The target was a DUF2293 domain-containing protein from Hyphomicrobiales.

Target sequence: MPRTPRKERISRYSHAVVCQHVRKKHPGCPDFAVERIAAEIAGREWKGATLGRAVGIVMQSTLRHLMTEYETLLLHGIDREDARRRVQPKIEAMLAVWKRPPVSAGVVSR

Starting nanobody, numbered sequentially along the chain: EVQLVESGGGLVQAGGSLRLFCAASGFTVSLDNMAWLRQAPGKRREWVALITVIGGTAYAKSVKDRFTISRDNAKNTVSLQMNSLKPEDTAIYFCAKIDFEGDNTYYSWGQGTQVTVSS

A model of the two together, with the target as the first chain:
């Protein structure tokens, strides 16, 4: 049987729910970043995006603008494409750090 | 509601100093990148100084080593110390909150404060 047509889903995520998700999935994410990401996600409606996808989208832009030299490069006249390319390795490195707990690492068994 | 109120402008002789203040409400200045911009008569608004969330600073080439941006998180303010002022620094100075969407950068700024440097 064919699926019933559905309206485009619009989702809203509470600040608390987003904080909980980010802290669980990205335990190395510092508190100021958790608060900023949660505020951004909770402040808008999401069309067709799960919480996990919304978090992924906002983490990338938050890191780029707030945690790298991206804005500084743009202000010094570097074009957007080049600026993105220059800072992407730092974004990926920070995402990797955020996936791990911030306390002294016990070696995770393989 | 985001609000930014600049103050501290005035008339000063070349070689002098002036300190601008930006009082912010509706957001926390330590959680956003903050900037000073300026606009001289007949010219485009240009960037002057940036302070990032992580505390880094950057300056336009024309003001580097003469201007210093700082913030006071307890008072939720941003400041611009301007030393060795030159007539070409004459402009309306705006405090700005930097927002973003995707790769795009957007500014929210106040009404500005006039700085006039006489020779």

All structures and binding effects described here were computed rather than measured, and may be mistaken.

## Round 1: D32S and F100W

Together, D32S in CDR1 and F100W in CDR3 left predicted binding about the same. Serine gave up the salt bridge to target R36, but binder D99 formed one instead, which may have compensated. Tryptophan covered much the same target surface as phenylalanine, around T62, H65 and L66. The starting design remained the reference.

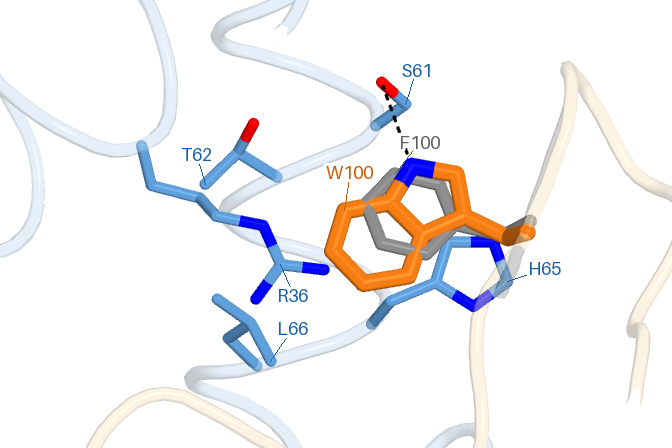
F100W, with the old side chain in gray, the new one in orange, and target R36, S61, T62, H65 and L66 in blue. Dashes in these pictures mark polar contacts in a single prediction; the discussion ignores those that don't recur across predictions.

## Round 2: N33M and V53W

N33M in CDR1 and V53W in CDR2 were predicted to destabilize the complex severely. Binder N33 had hydrogen-bonded to the backbone of target H65, while V53 had rested against target F32 and L66. The variant could not be placed reliably, so lost hydrogen bonding and excess bulk remained only possible explanations.

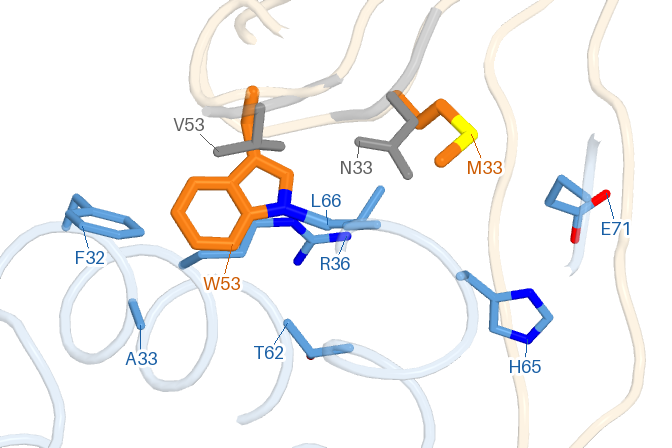
V53W and N33M near target F32, H65 and L66, with the old binder superimposed on the new pose.

## Round 3: L31T and F100Y

Combining L31T in CDR1 with F100Y gave a far better predicted binder. Leucine had only grazed the target, whereas T31 lay against target F32 and hydrogen-bonded through its backbone to R36. Y100 kept a ring against target H65 and L66 and reached E71, a polar neighbour that may suit its hydroxyl. Neither mutation was tested alone, and both entered the new reference.

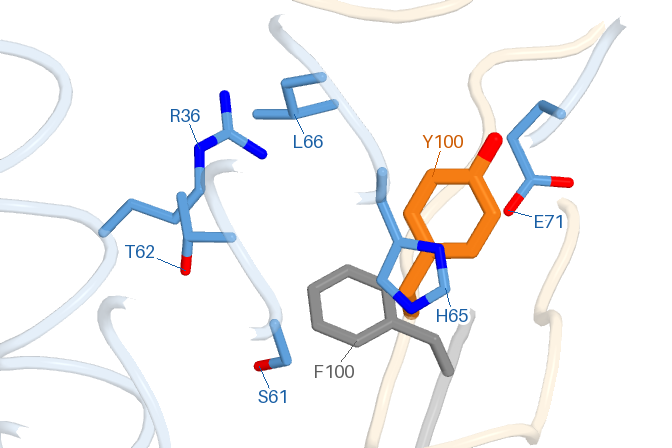
F100Y among target R36, S61, T62, H65, L66 and E71.

## Round 4: I54M, Y100T and E101Q

The predicted effect of I54M in CDR2, with Y100T and E101Q in CDR3, was strongly negative. Threonine retained target H65 but no longer reached L66 or E71, glutamine lost a salt bridge to target R44, and methionine touched target M67 but not T68. Removal of the ring was a plausible cause, though the other losses could have contributed.

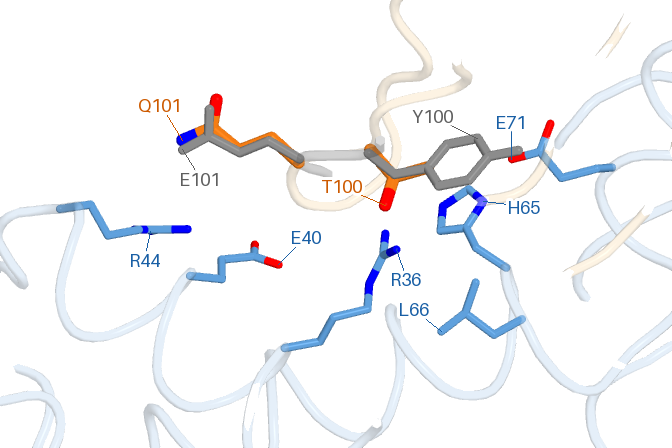
Y100T and E101Q beside target E40, R44, H65, L66 and E71.

## Round 5: G56Y

G56Y in CDR2 produced a poorer predicted binder. Glycine had scarcely met target T72, while tyrosine lay across target T68 and E69 and hydrogen-bonded to K90. These added contacts did not explain the result; the loop may have depended on the backbone freedom of glycine.

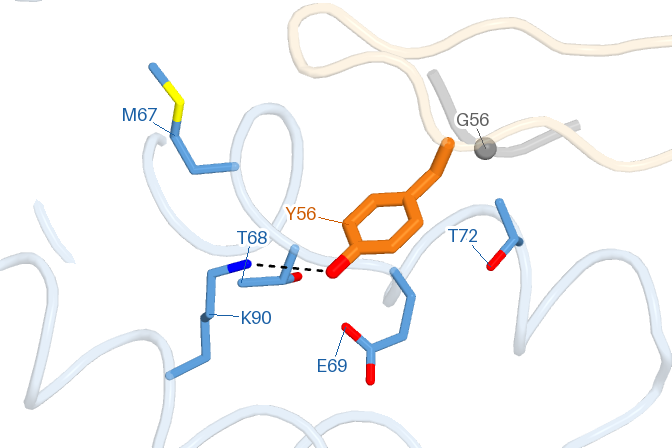
G56Y beside target T68, E69, T72 and K90.

## Round 6: I98L

With I98L in CDR3, the predicted effect was neutral. Isoleucine had made no persistent contact, and leucine reached target E71, but binder Y100 lost its own contact there. The interface seemed to rearrange without net benefit, and the mutation was not kept.

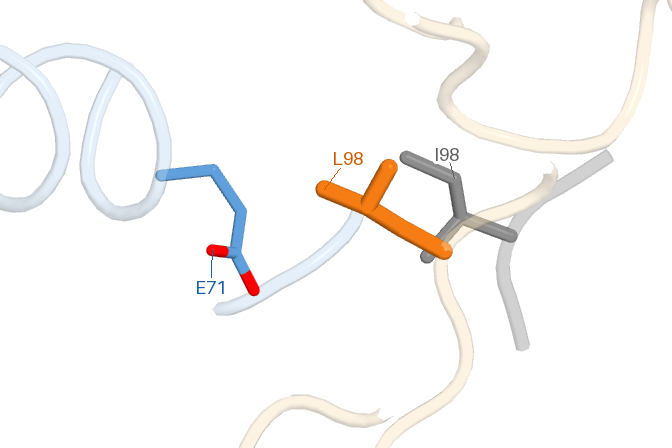
I98L next to target E71.

## Round 7: A58I and G102Q

A58I in CDR2 and G102Q in CDR3 made a much poorer predicted binder. Isoleucine touched the same target residues as alanine: T72, L75 and H76. Glutamine lost the hydrogen bond from the glycine backbone to target H65, and nearby CDR3 contacts shifted. Either a disturbed loop or crowding at position 58 could have been responsible.

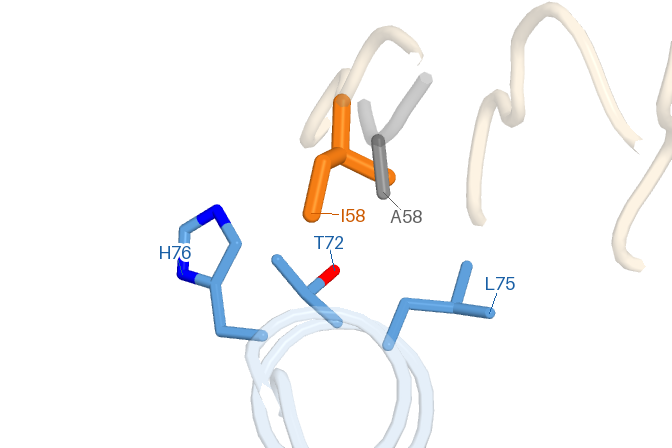
A58I against target T72, L75 and H76.

## Round 8: T31L, Y100F and E101Y

The reversions T31L and Y100F, joined by E101Y, were predicted to destabilize the complex greatly. Position 31 lost contact with target F32, and position 100 with target E71. Y101 leaned on target R44 but could not pair with its charge as glutamate had. Undoing round 3 might alone have explained the decline, so the cost of E101Y was uncertain.

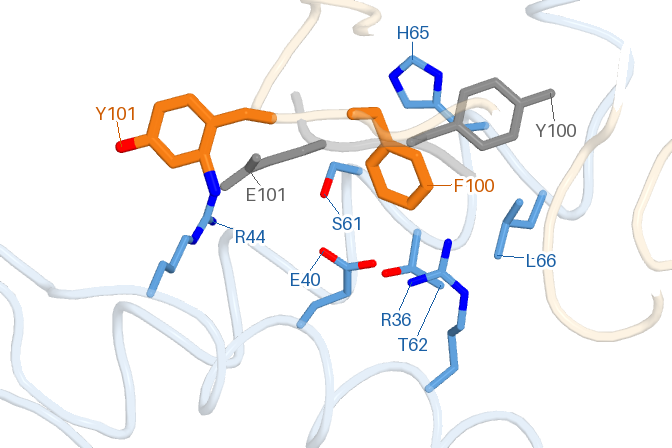
Y100F and E101Y with target R36, E40, R44, H65 and L66.

## Round 9: D99N and Y100F

Pairing D99N with Y100F in CDR3 had a negative predicted effect. The neutral amide lost the aspartate's salt bridge to target R36, and phenylalanine again left target E71 for R36, S61 and T62. Both the charge and the hydroxyl may have mattered, but their contributions could not be separated.

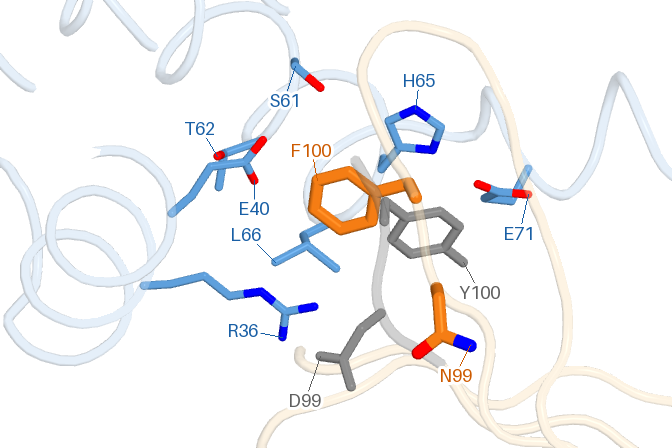
Y100F and D99N near target R36, S61, T62, H65 and E71.

## Round 10: T31G, D32N and E101R

The variant carrying T31G, D32N and E101R was a poorer predicted binder. In CDR1, the contact with target F32 and the bonds from positions 31 and 32 to target R36 fell away. R101 hydrogen-bonded to the backbone of target G43 but put a positive charge beside R44, formerly a salt-bridge partner. Poorer charge matching was a likely contributor.

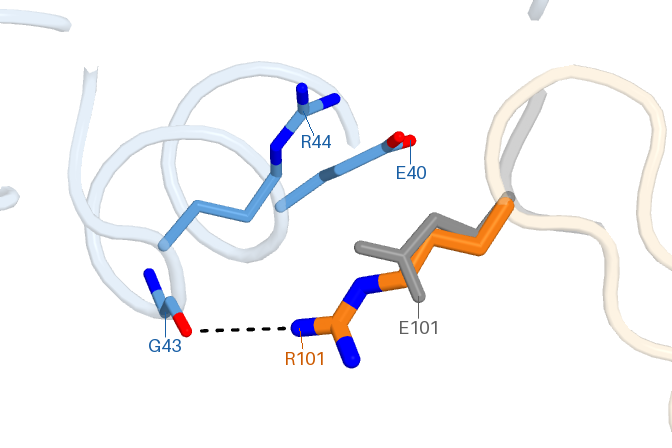
E101R near target E40, G43 and R44.

## Round 11: D103Y

On its own, D103Y in CDR3 was predicted to destabilize the complex substantially. Aspartate had formed salt bridges with target R80 and R84, which tyrosine only brushed, and binder G102 also lost its backbone hydrogen bond to target H65. This arginine-rich patch appeared to need a compact, negatively charged partner that also steadied the loop.

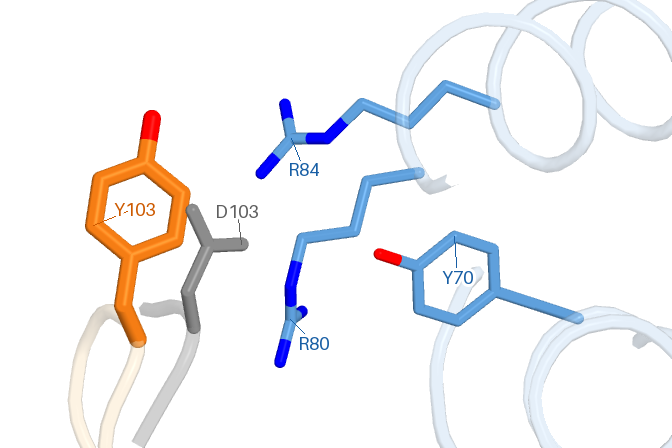
D103Y beside target Y70, R80 and R84.

## Round 12: I98R

I98R was predicted to stabilize the complex. Where isoleucine had lacked a steady partner, arginine formed a salt bridge with target E71 and lay against L75. Leucine had also reached E71 without benefit, which suggested that the complementary charge mattered more than contact alone. This variant became the reference.

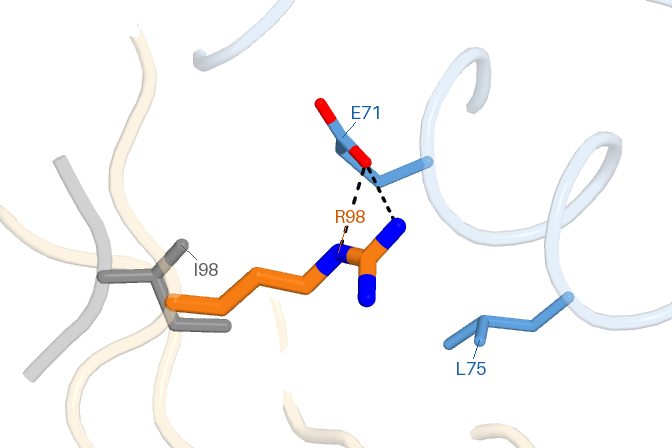
I98R with target E71 and L75.

## Round 13: L50S, D103H and T105N

For L50S in CDR2, with D103H and T105N in CDR3, the predicted effect was sharply negative. Serine surrendered most of leucine's contact with target E71 and L75, histidine lost the salt bridges to target R64 and R84, and asparagine disengaged from target E71. The result agreed with a need for acid at position 103, without isolating it.

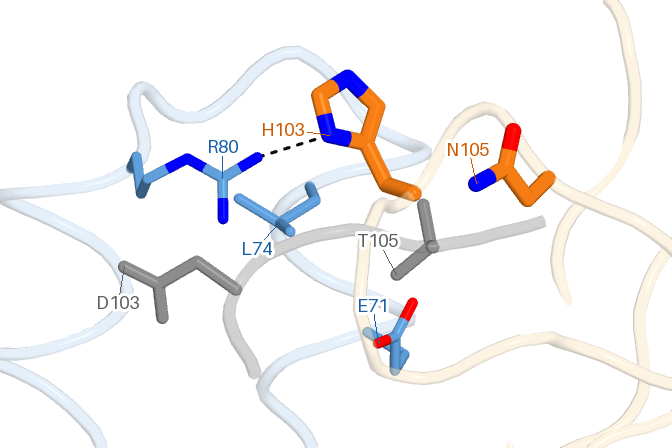
D103H and T105N near target E71, L74 and R80, with the old binder superimposed on the new pose.

## Round 14: T31G, R98L and Y100F

Introducing T31G, R98L and Y100F yielded a poorer predicted binder. Glycine traded contact with target F32 for a backbone hydrogen bond to R36. Leucine still touched target E71 but could form no salt bridge, while phenylalanine largely preserved the ring's contacts. The lost charge pair was one reasonable explanation.

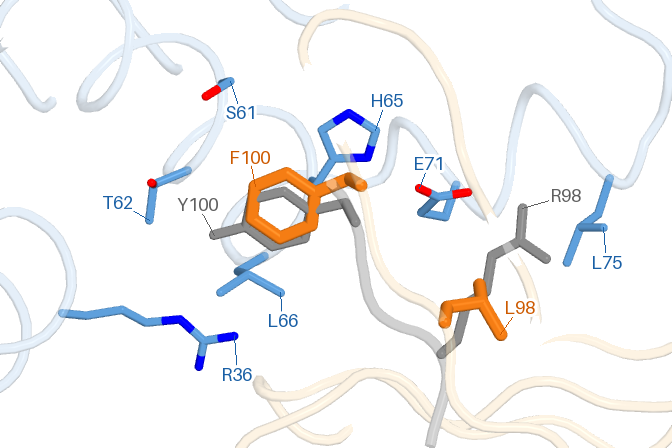
Y100F and R98L among target T62, H65, L66, E71 and L75.

## Round 15: R98L and Y100F

R98L and Y100F, this time with binder T31 retained, were predicted to destabilize the complex. The salt bridge to target E71 disappeared again, while the ring stayed on target T62, H65 and L66. T31G was therefore not required for a decline. Rounds 6 and 12 pointed to the loss of arginine, although Y100F may have added to it.

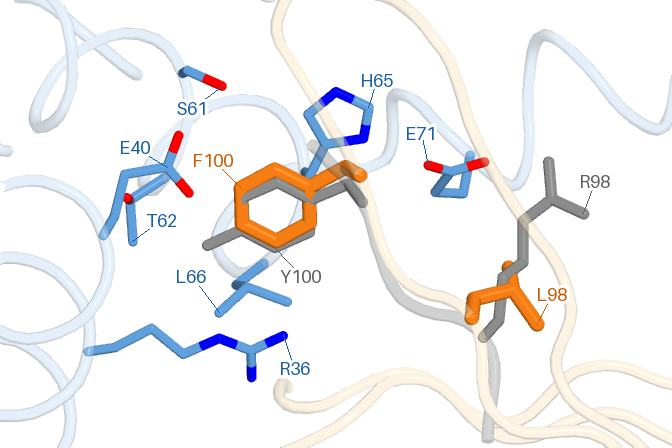
Y100F and R98L beside target R36, T62, H65, L66 and E71.

## Round 16: D32E, I54S and G56Q

D32E, I54S and G56Q were predicted neither to stabilize nor to destabilize the complex appreciably. Glutamate preserved the salt bridge to target R36. Serine gave up contact with target M67, T68 and E69, and glutamine only skimmed the surface. New contacts from binder W47, V53 and A58 may have offset the loss, or I54 may have contributed little. The reference was unchanged.

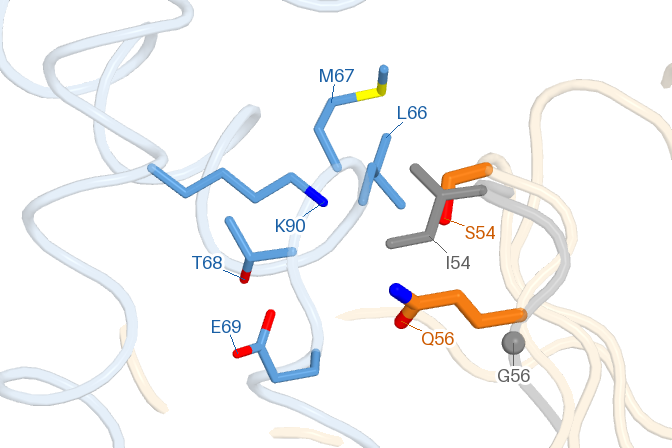
I54S and G56Q near target L66, M67, T68, E69 and K90.

## Round 17: G102N, N104E and T105S

The CDR3 mutations G102N, N104E and T105S had a positive predicted effect. N102 exchanged glycine's backbone hydrogen bonds to target S61 and H65 for a hydrogen bond to R44. E104 turned a marginal contact with target R80 into a salt bridge, and S105 hydrogen-bonded to target E71, which threonine had simply touched. Binder D103 also gained bonds to target H65 and R80. Closer polar matching probably helped, and the mutations passed into the reference together.

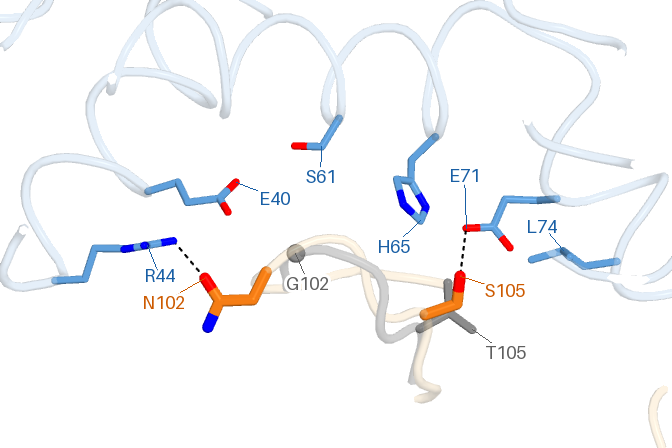
G102N and T105S with target R44, S61, H65 and E71.

## Round 18: Y100I

Y100I resulted in a far poorer predicted binder. Tyrosine had spanned target R36, T62, H65 and L66, whereas isoleucine reached only H65 and L66, and binder W47, L50 and R98 each lost some contact. A branched aliphatic side chain apparently could not replace the broad, flat ring.

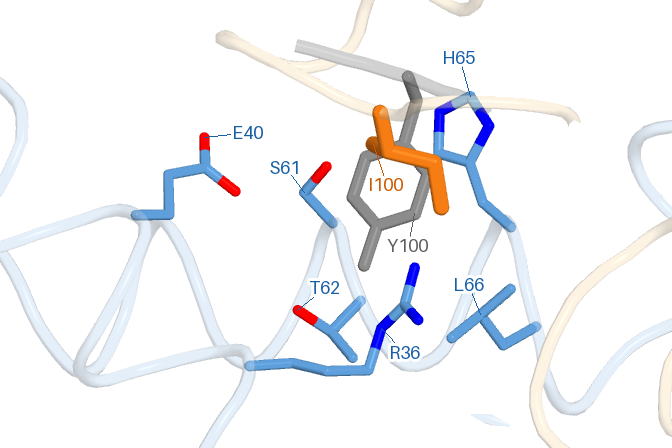
Y100I among target R36, T62, H65 and L66.

## The final design and the target's preferences

The round 17 reference was the best design overall, and a far better predicted binder than the starting nanobody. It carried L31T, I98R, F100Y, G102N, N104E and T105S, and its interface was modelled with confidence.

Final sequence: EVQLVESGGGLVQAGGSLRLFCAASGFTVSTDNMAWLRQAPGKRREWVALITVIGGTAYAKSVKDRFTISRDNAKNTVSLQMNSLKPEDTAIYFCAKRDYENDESYYSWGQGTQVTVSS

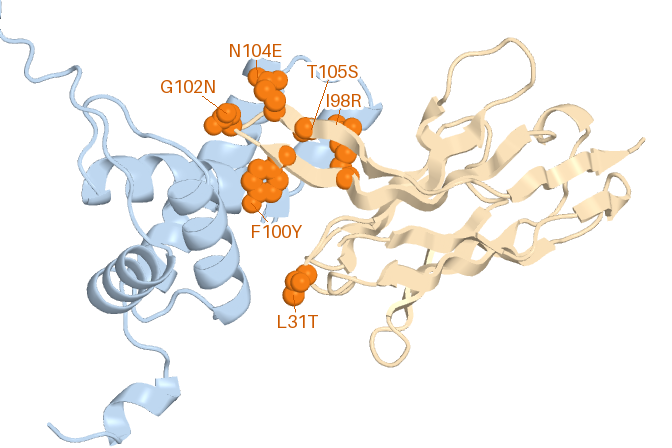
The final complex, with the target in pale blue, the binder in pale orange, and side chains that differ from the start as orange spheres.

The predictions favored a CDR3 with an aromatic ring flanked by complementary charges. Single mutations gave the clearest support to arginine at binder position 98, facing target E71; tyrosine at 100, over target H65 and L66; and aspartate at 103, among target R64, R80 and R84. Threonine at 31, the preference for tyrosine over phenylalanine at 100, and the polar set N102, E104 and S105 were supported only in combination.

Around this core, the modelled interface used acidic binder residues at 32 and 99 against target R36, a hydrogen bond from binder N33 to the target backbone, and hydrophobic binder W47, L50 and V53 against target L75 or L66. The predictions argued against replacing the ring at 100 with a smaller side chain, removing the acid at 103, or placing tyrosine at 56. More tentatively, they disfavored extra bulk at 33, 53 and 58 and the loss of glutamate at 101. Added contacts alone did not reliably improve predicted binding; the favored side chains also matched the charge and shape of the surface they faced.